The target is a CBS domain-containing protein from Actinomycetota.

Target sequence: MVLPDDPVRSVAAFDPLTATPHDTLRELCARMTEGGCGFLLVVKPGAPAAVVTERDIVRAIGEGAEIDDVWATDVMTREVLEISADAPISEAARLMMTAGVRHLVVRDDAADTDGAGEEAGDAEGEEAAGERVGVVSIRDILEPLLETVEAALARDS

Starting binder sequence: KKKKKKKRKKKLKKIRKEFREMAEEYLDKMDEFEERKRRARKKKSHKGGDDDDDEEEIIERIKKRFKKFTEKLMEFFDKIFEILDPQ

Co-folded model of the target and the binder:
């Protein structure tokens, strides 16, 4: 049961599937299909994260994009806002509505560094790899809240 | 009273339906506005200029046009909180 004051981490997907800026549309589609996921986080060292969705790919194909010649960087959404994993779900929803975006990148700055070789890191990208990153969509918030209302209805029966 | 329970359940079902309908309409309208923003940024990236100010203006227009949705969503959050009243 999800409440509006619960932290975003409770509805975010951490360790999202990723892509590089030069992955082709064909590669993006394959990764989404194999992973069962409708979005990919585009990661480039030293750059803000971006998102590619099934909608982005469908739109590009409808505009005549060739699936082997068009890259993630050509179709991705660059304006992806960030929010803390500790922020309330209601704040995430309001931020998305106010900014006119469908997704937020979730930054979990907890020091537990899930499974990575954290502070021991070799200089070659331990810190540059970023730490725990998630993604949350407006649907990831609205659907669980709706399920919470449905559960309350069942209990009131 | 059975009648009072049934009326409350009917009201909650209506709230659920309205919430679902509002959410779907919001997502449809967001698709339209995301596309508009993308087209505007594409043109300005080629030319440069005051892109930050224009983006804020686009966001303001979205906010104005969707003020009703934002208010409805906040009302639904309040209703969800009341139904689930943790206290």
């Amino acid at each position: 049961m999800v409440l509006p004051d619960d932290p975003v981490r409770s509805v975010a997907a951490f360790d999202p599937l990723t892509a590089t800026p030069h992955d082709t549309l064909r590669e993006l589609c394959a990764r989404m299909t194999e992973g069962g996921c409708g979005f990919l986080l585009v990661v480039k060292p030293g750059a803000p994260a971006a998102v590619v969705t099934e909608r982005d790919i469908v739109r590009a194909i409808g505009e005549g994009a060739e699936i082997d010649d068009v890259w993630a960087t050509d179709v991705m959404t660059r304006e992806v806002l960030e929010i803390s994993a500790d922020a309330p779900i209601s704040e995430a929803a309001r931020l998305m509505m106010t900014a006119g975006v469908r997704h937020l990148v979730v930054r979990d700055d907890a020091a537990d560094t899930d499974g990575a070789g954290e502070e021991a890191g070799d200089a070659e990208g331990e810190e540059a790899a970023g730490e725990r990153v998630g993604v949350v969509s407006i649907r990831d918030i609205l659907e669980p809240l709706l399920e919470t209302v449905e559960a309350a209805l069942a209990r009131d029966s | 009273k059975k009648k009072k329970k049934k009326k409350r359940k009917k009201k909650l079902k209506k709230i659920r339906k309205e919430f679902r309908e509002m959410a779907e309409e919001y997502l449809d309208k967001m698709d339209e506005f995301e596309e508009r923003k993308r087209r505007a940024r594409k043109k300005k990236s080629h030319k440069g200029g005051d892109d930050d100010d224009d983006e804020e203006e686009i966001i303001e227009r979205i906010k104005k046009r969707f003020k009703k949705f934002t208010e409805k969503l906040m009302e639904f959050f309040d209703k969800i909180f009341e139904i689930l009243d943790p206290q």

Every structure described here, and every verdict on whether an edit strengthens, weakens or maintains binding, comes from computation rather than measurement.

The first step is R8L/F77M. In the starting binder, R8 in helix 1 forms a salt bridge with target D156, and F77 in helix 2 rests against target P4, S90, A93 and L145. The variant ranks worse. It has no reliable modelled placement, so its contacts cannot be read. Losing either the charge pair or the aromatic ring could be responsible, and the starting design remains the running best.

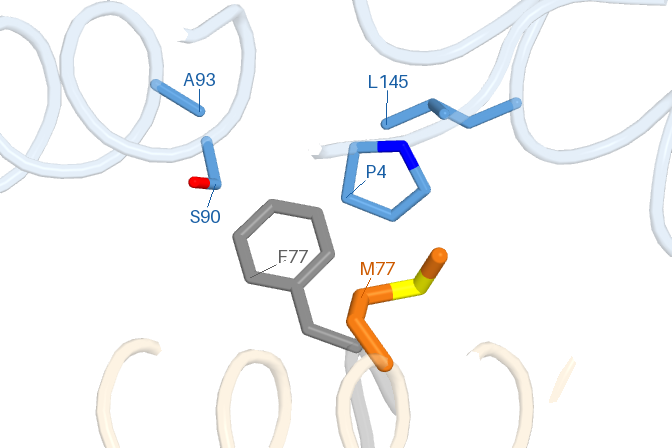
F77M near target P4, S90, A93 and L145, with the old side chain gray, the new one orange and target residues blue. These views use one predicted model apiece and draw its polar contacts as dashes; the discussion ignores those that don't recur across predictions.

Step 2 is K9R/E57R. Binder K9 only grazes target L153 and S157, while E57, in helix 2, has no lasting contact with the target. The result is a better predicted binder and becomes the running best. R9 lies against target D156 and S157, and R57 stays out of the interface. Arginine's longer reach may help at position 9, although the charge reversal at 57 could also contribute.

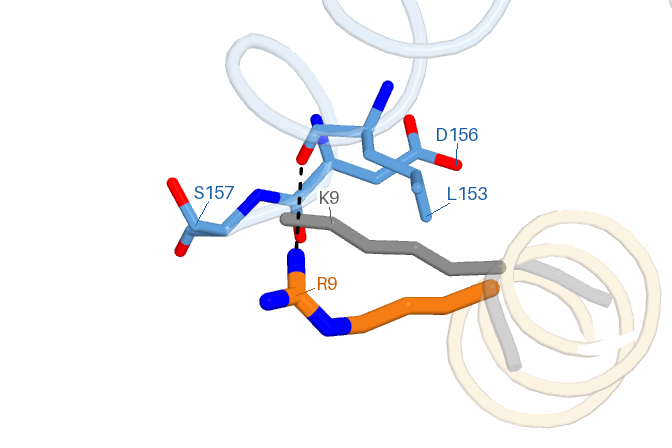
K9R with target L153, D156 and S157, the old binder superimposed on the new pose.

Step 3 combines K5Y/R9Y/R20K, all in helix 1. Binder K5 touches target D156, R9 touches D156 and S157, and R20 lies against L146 while pairing with E150. The ranking is essentially unchanged. Y9 covers target L153, D156 and S157, but Y5 loses contact and K20 keeps L146 without the salt bridge. Gains and losses may cancel, and the edits are not kept.

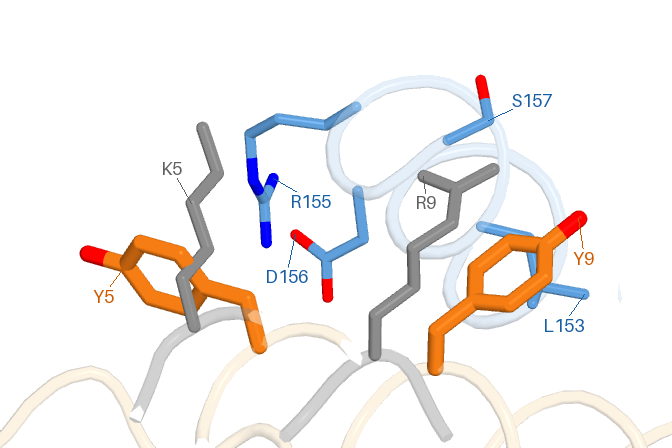
R9Y and K5Y beside target L153, R155, D156 and S157.

Step 4 makes R8L alone, replacing the binder arginine that pairs with target D156. This edit is expected to reduce affinity greatly and is discarded. As in step 1, the binder cannot be placed with confidence. Leucine has no charge to offer an aspartate, so the salt bridge probably helps anchor this end of helix 1.

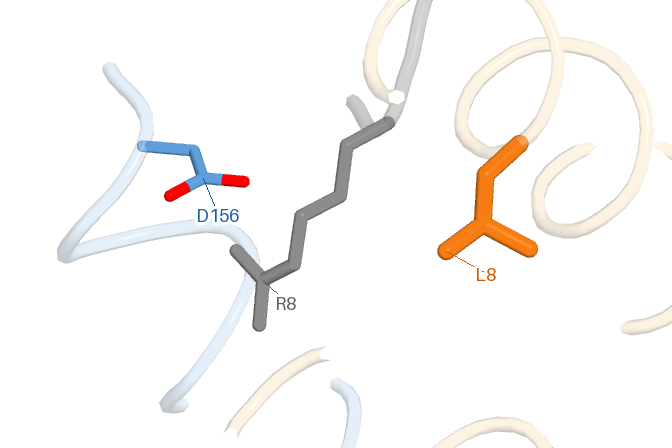
R8L and target D156, with the variant superimposed on the earlier design's pose.

Step 5 is K13L/R38H/D85R. Binder K13 lies against target L153, R38 brushes target R59, and the loop residue D85 has no steady partner. The variant ranks better, and all three edits enter the running best. L13 gives target L153 a nonpolar neighbor, H38 rests on R59 and hydrogen bonds to E63, and R85 remains free. Binder E34 and K37 also gain salt bridges to target R55 and E79, respectively. Removing a positive charge beside R59 is a plausible benefit, but no edit is tested separately.

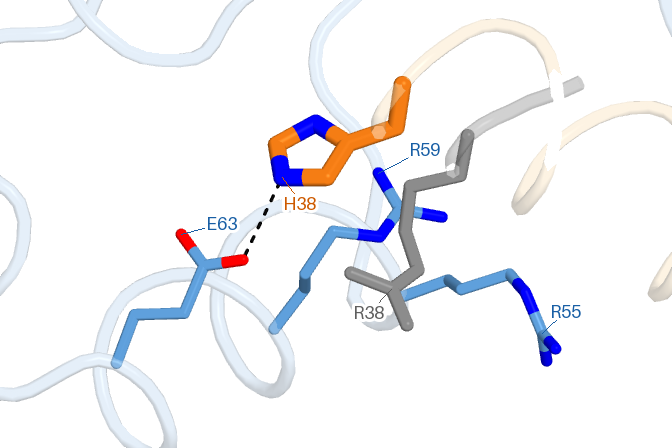
R38H among target R55, R59 and E63.

In step 6, E35D shortens an acidic side chain in helix 1 that has no persistent target contact. Predicted affinity stays about the same. D35 forms salt bridges with target R55 and R59, while binder K37 loses a hydrogen bond to the backbone of target G100 and binder T70 leaves target T98. The new pairing may merely offset these losses, and E35 is retained.

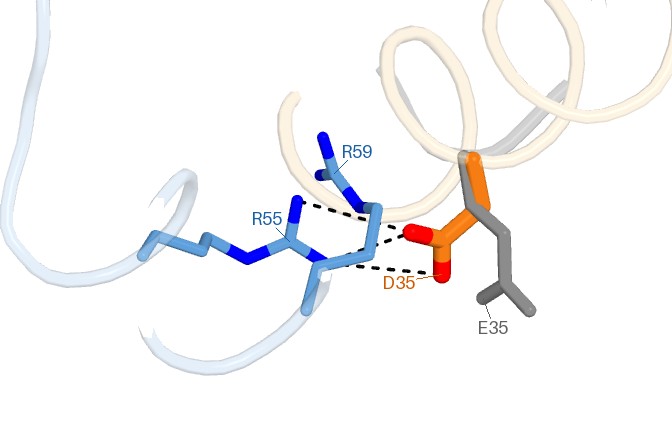
E35D next to target R55 and R59.

Step 7 is E34M/D78P. Binder E34 forms salt bridges with target R55 and R102, and D78, in helix 2, pairs with target R94. The variant is a poorer predicted binder and is set aside. M34 only skims target G100 and R102, and P78 has no stable contact. Both edits remove an acid that faced arginine, and proline may also distort the helix because it lacks a backbone amide hydrogen.

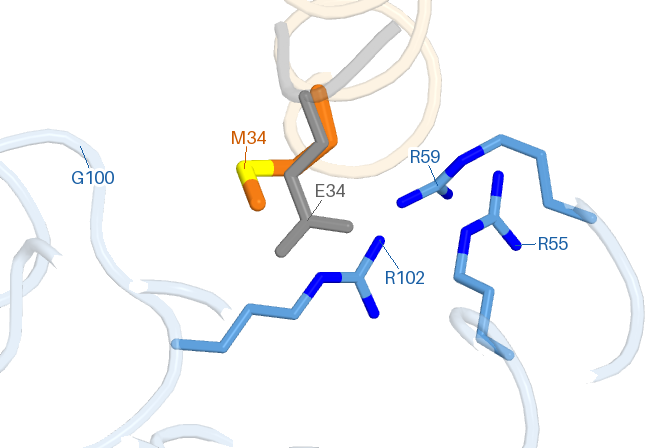
E34M with target R55, R59, G100 and R102.

Step 8, R9Q/L12T, returns to the early part of helix 1. Binder R9 hydrogen bonds to the backbone of target L153 and touches L153 and S157, while L12 sits against A152 and L153. Together the edits are expected to reduce affinity, so neither is kept. Q9 loses contact, T12 holds only L153, and binder L13 and R16 both leave that target leucine. The smaller side chains probably cover this patch less well.

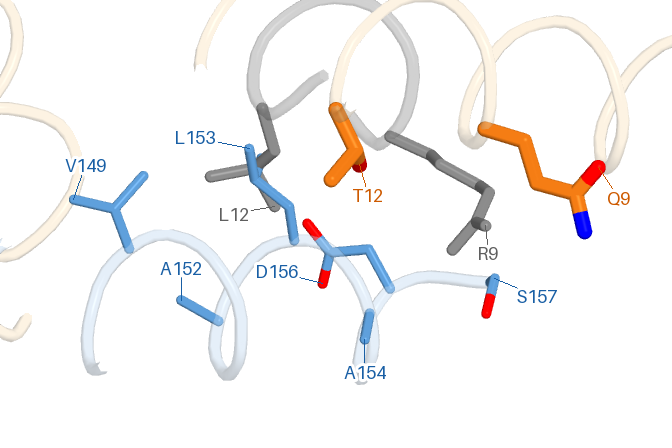
L12T and R9Q alongside target V149, A152, L153, A154, D156 and S157.

Step 9 is E34G/H38P. Binder E34 pairs with target R55 and R102, and H38 contacts R59 and E63. This design ranks worse and is dropped. The binder shifts on the target, leaving G34 with only marginal contact to target T77 and V101 and P38 with none that persists. Binder D31 also loses its salt bridge to target R102. Besides removing polar contacts, glycine and proline both favor helices poorly, which may explain the shift.

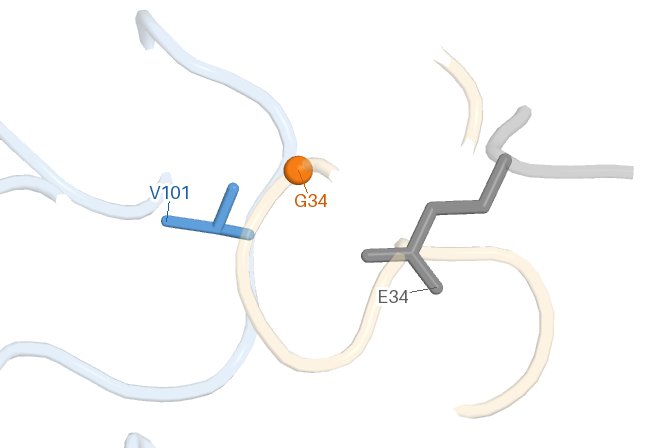
E34G near target V101, with the old binder overlaid on the new pose.

Step 10, F19A/F77M, replaces a phenylalanine in each helix. Binder F19 lies on target L142, L145 and L146, and F77 on A93, M97 and L142. A poorer predicted binder results, and both phenylalanines stay. A19 hardly reaches target L146, and M77 contacts only L145. The rings probably fill this hydrophobic surface better than their replacements do, though their individual shares cannot be separated here.

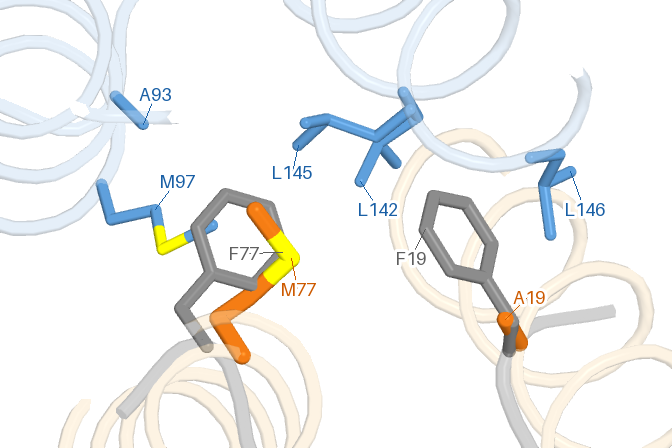
F77M and F19A against target A93, M97, L142, L145 and L146.

Step 11 is R20Y/E34K. Binder R20 pairs with target E150, and E34 with target R55 and R102. The variant ranks far worse and is not carried forward. No dependable pose emerges, but lysine at 34 would bring a positive charge to a cluster of arginines. Since R20K lost the E150 bridge in step 3 without an overall penalty, the charge reversal is the likelier cause, although tyrosine at 20 may add to it.

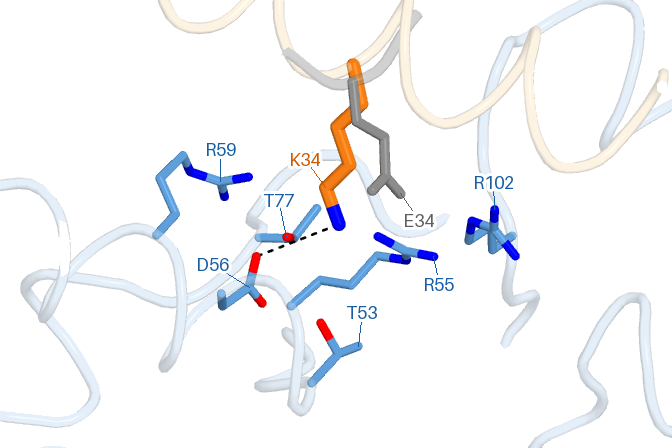
E34K amid target T53, R55, D56, R59, T77 and R102.

Step 12, F33Y, adds a hydroxyl to a helix 1 ring that rests on G100 in a target loop. The edit is expected to enhance affinity and joins the running best. Y33 still rests on G100, while elsewhere some contacts form, including binder F66 with target G100, and others lapse. A hydroxyl may suit the exposed backbone of a loop, but the contacts at this step do not clearly explain the gain.

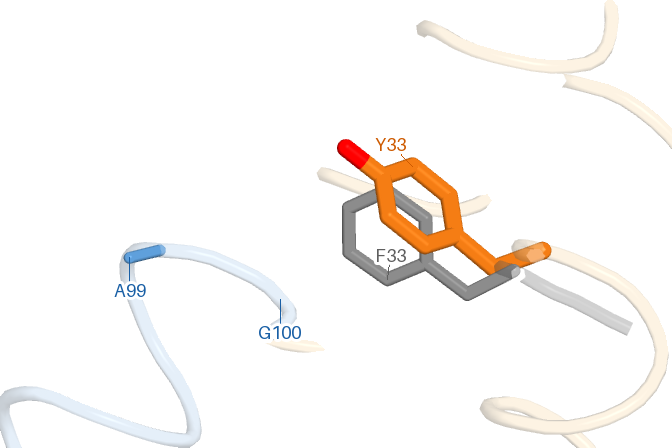
F33Y beside target A99 and G100.

Step 13 is R8V/L73F. Binder R8 pairs with target D156, and L73, in helix 2, touches target M97. The combination is a much poorer predicted binder and is abandoned. F73 keeps M97 and adds target L142, but V8 scarcely meets D156, and neighboring binder R9 loses target L153 and S157. The resemblance to R8L suggests that the missing salt bridge is the main problem, although a cost from F73 cannot be excluded.

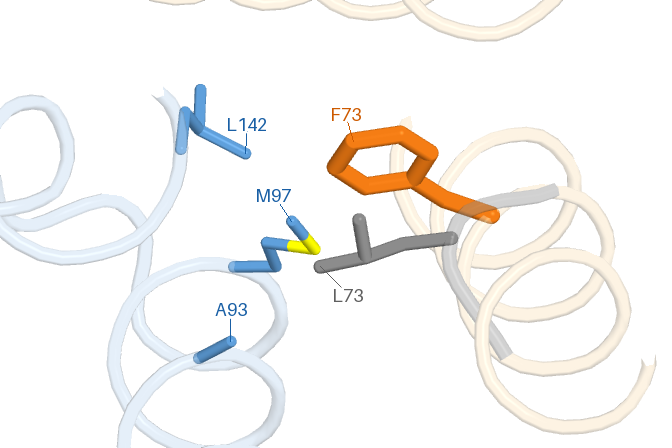
L73F with target A93, M97 and L142.

Step 14 makes F19H, at the binder ring now lying on target L142 and L146. The design ranks far worse, so F19 stays. H19 touches the same leucines and even hydrogen bonds to the backbone of L142, while farther along the helix binder E34 loses target R102. Burying a polar ring among leucines probably costs more than the hydrogen bond repays. With step 10, this suggests that position 19 needs both bulk and nonpolar character.

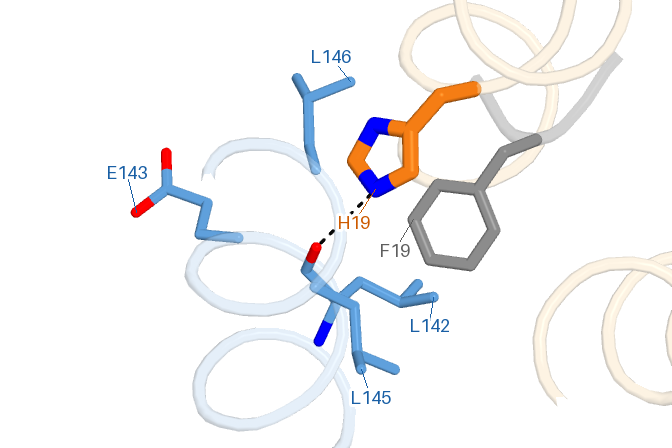
F19H among target L142, E143, L145 and L146.

In step 15, Y26T replaces a helix 1 tyrosine that leans on target M97. The variant is a better predicted binder and takes over as the running best. T26 contacts target I138 and L142, and binder R16, F19 and M30 gain target V149, L145 and M96, respectively. The smaller side chain may let the helix settle more closely onto the hydrophobic surface.

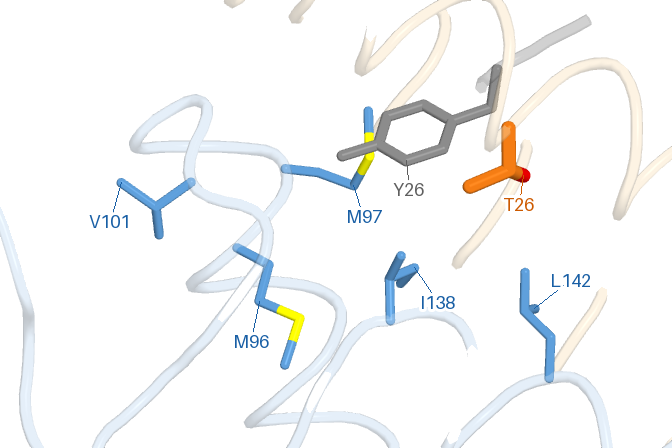
Y26T with target M96, M97, V101, I138 and L142.

Step 16 is F66Y/I80L, both in helix 2. Binder F66 has no steady target contact at this point, and I80 touches target P4. The pair is expected to enhance affinity and is adopted. Y66 remains unengaged, whereas L80 keeps P4 and also reaches target L145. Leucine's shape may fit this nonpolar site better, and it favors helices more than isoleucine does, but an indirect effect of Y66 is possible.

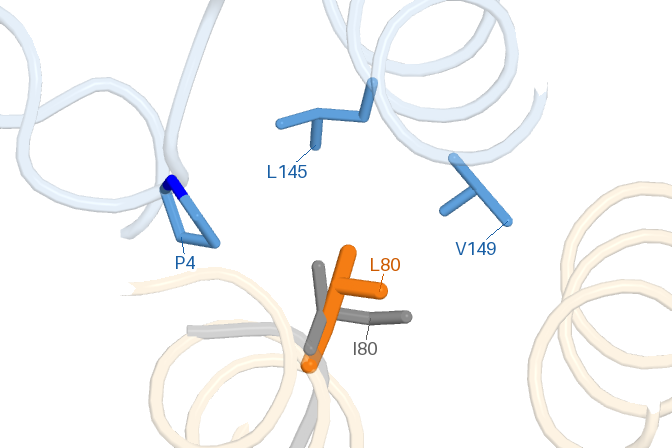
I80L near target P4, L145 and V149.

Step 17 is E35D/K68R. Binder E35 now pairs with target R59, while K68, in helix 2, has no lasting target contact. The variant ranks level with the running best and is not adopted. D35 pairs with target R55 as well as R59, and R68 finds no partner. As in step 6, either acid appears adequate at position 35.

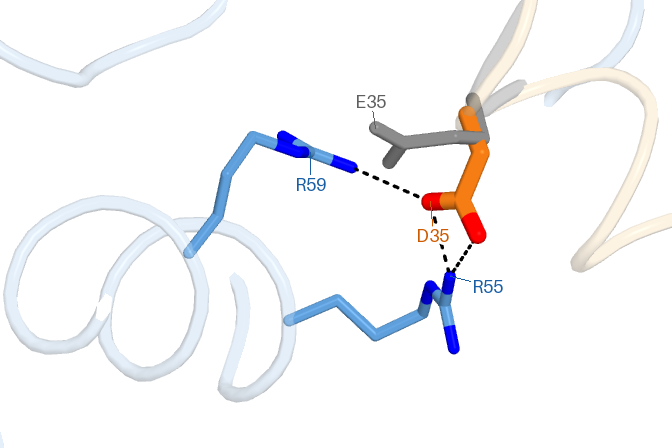
E35D facing target R55 and R59.

The best design overall is therefore the one from step 16, carrying K9R/K13L/Y26T/F33Y/R38H/E57R/F66Y/I80L/D85R. It ranks far better than the start, and its interface is predicted with confidence.

Final binder sequence: KKKKKKKRRKKLLKIRKEFREMAEETLDKMDEYEERKHRARKKKSHKGGDDDDDEERIIERIKKRYKKFTEKLMEFFDKLFEILRPQ

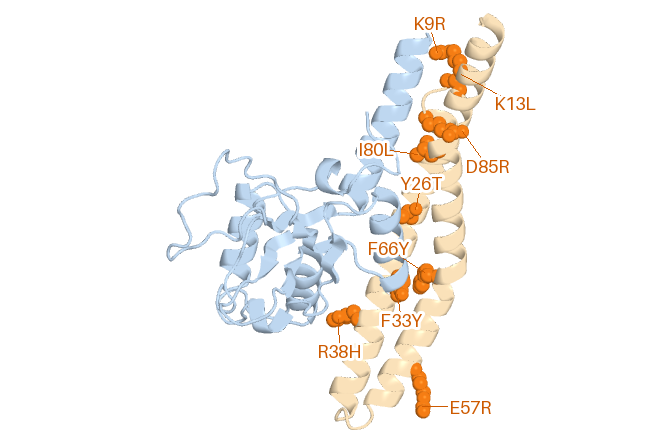
The final complex, with the target pale blue, the binder pale orange and side chains that differ from the start as orange spheres.

The predictions favor a binder with a hydrophobic center and matched charges on either side. Binder F19 should stay large and nonpolar against target L142, L145 and L146, while the small T26 suits I138 and L142 better than tyrosine does. Binder M30 covers target M96, M97 and V101, and Y33 lies along T98 to G100, hydrogen bonding to the T98 backbone in the final model. Helix 2 extends the nonpolar face through F77 and L80, though edits at these positions were tested only in combination.

At one end, the predictions favor arginine at binder position 8 opposite target D156, a large side chain at 9, and leucines at 12 and 13 around target L153. At the other, they favor acids at binder positions 31 and 34 facing target R55 and R102, with histidine at 38 beside R59 and either acid at 35. The changes to avoid are a nonpolar replacement for R8, a small or polar residue at 19, loss or reversal of the charge at 34, and probably glycine or proline within the helices.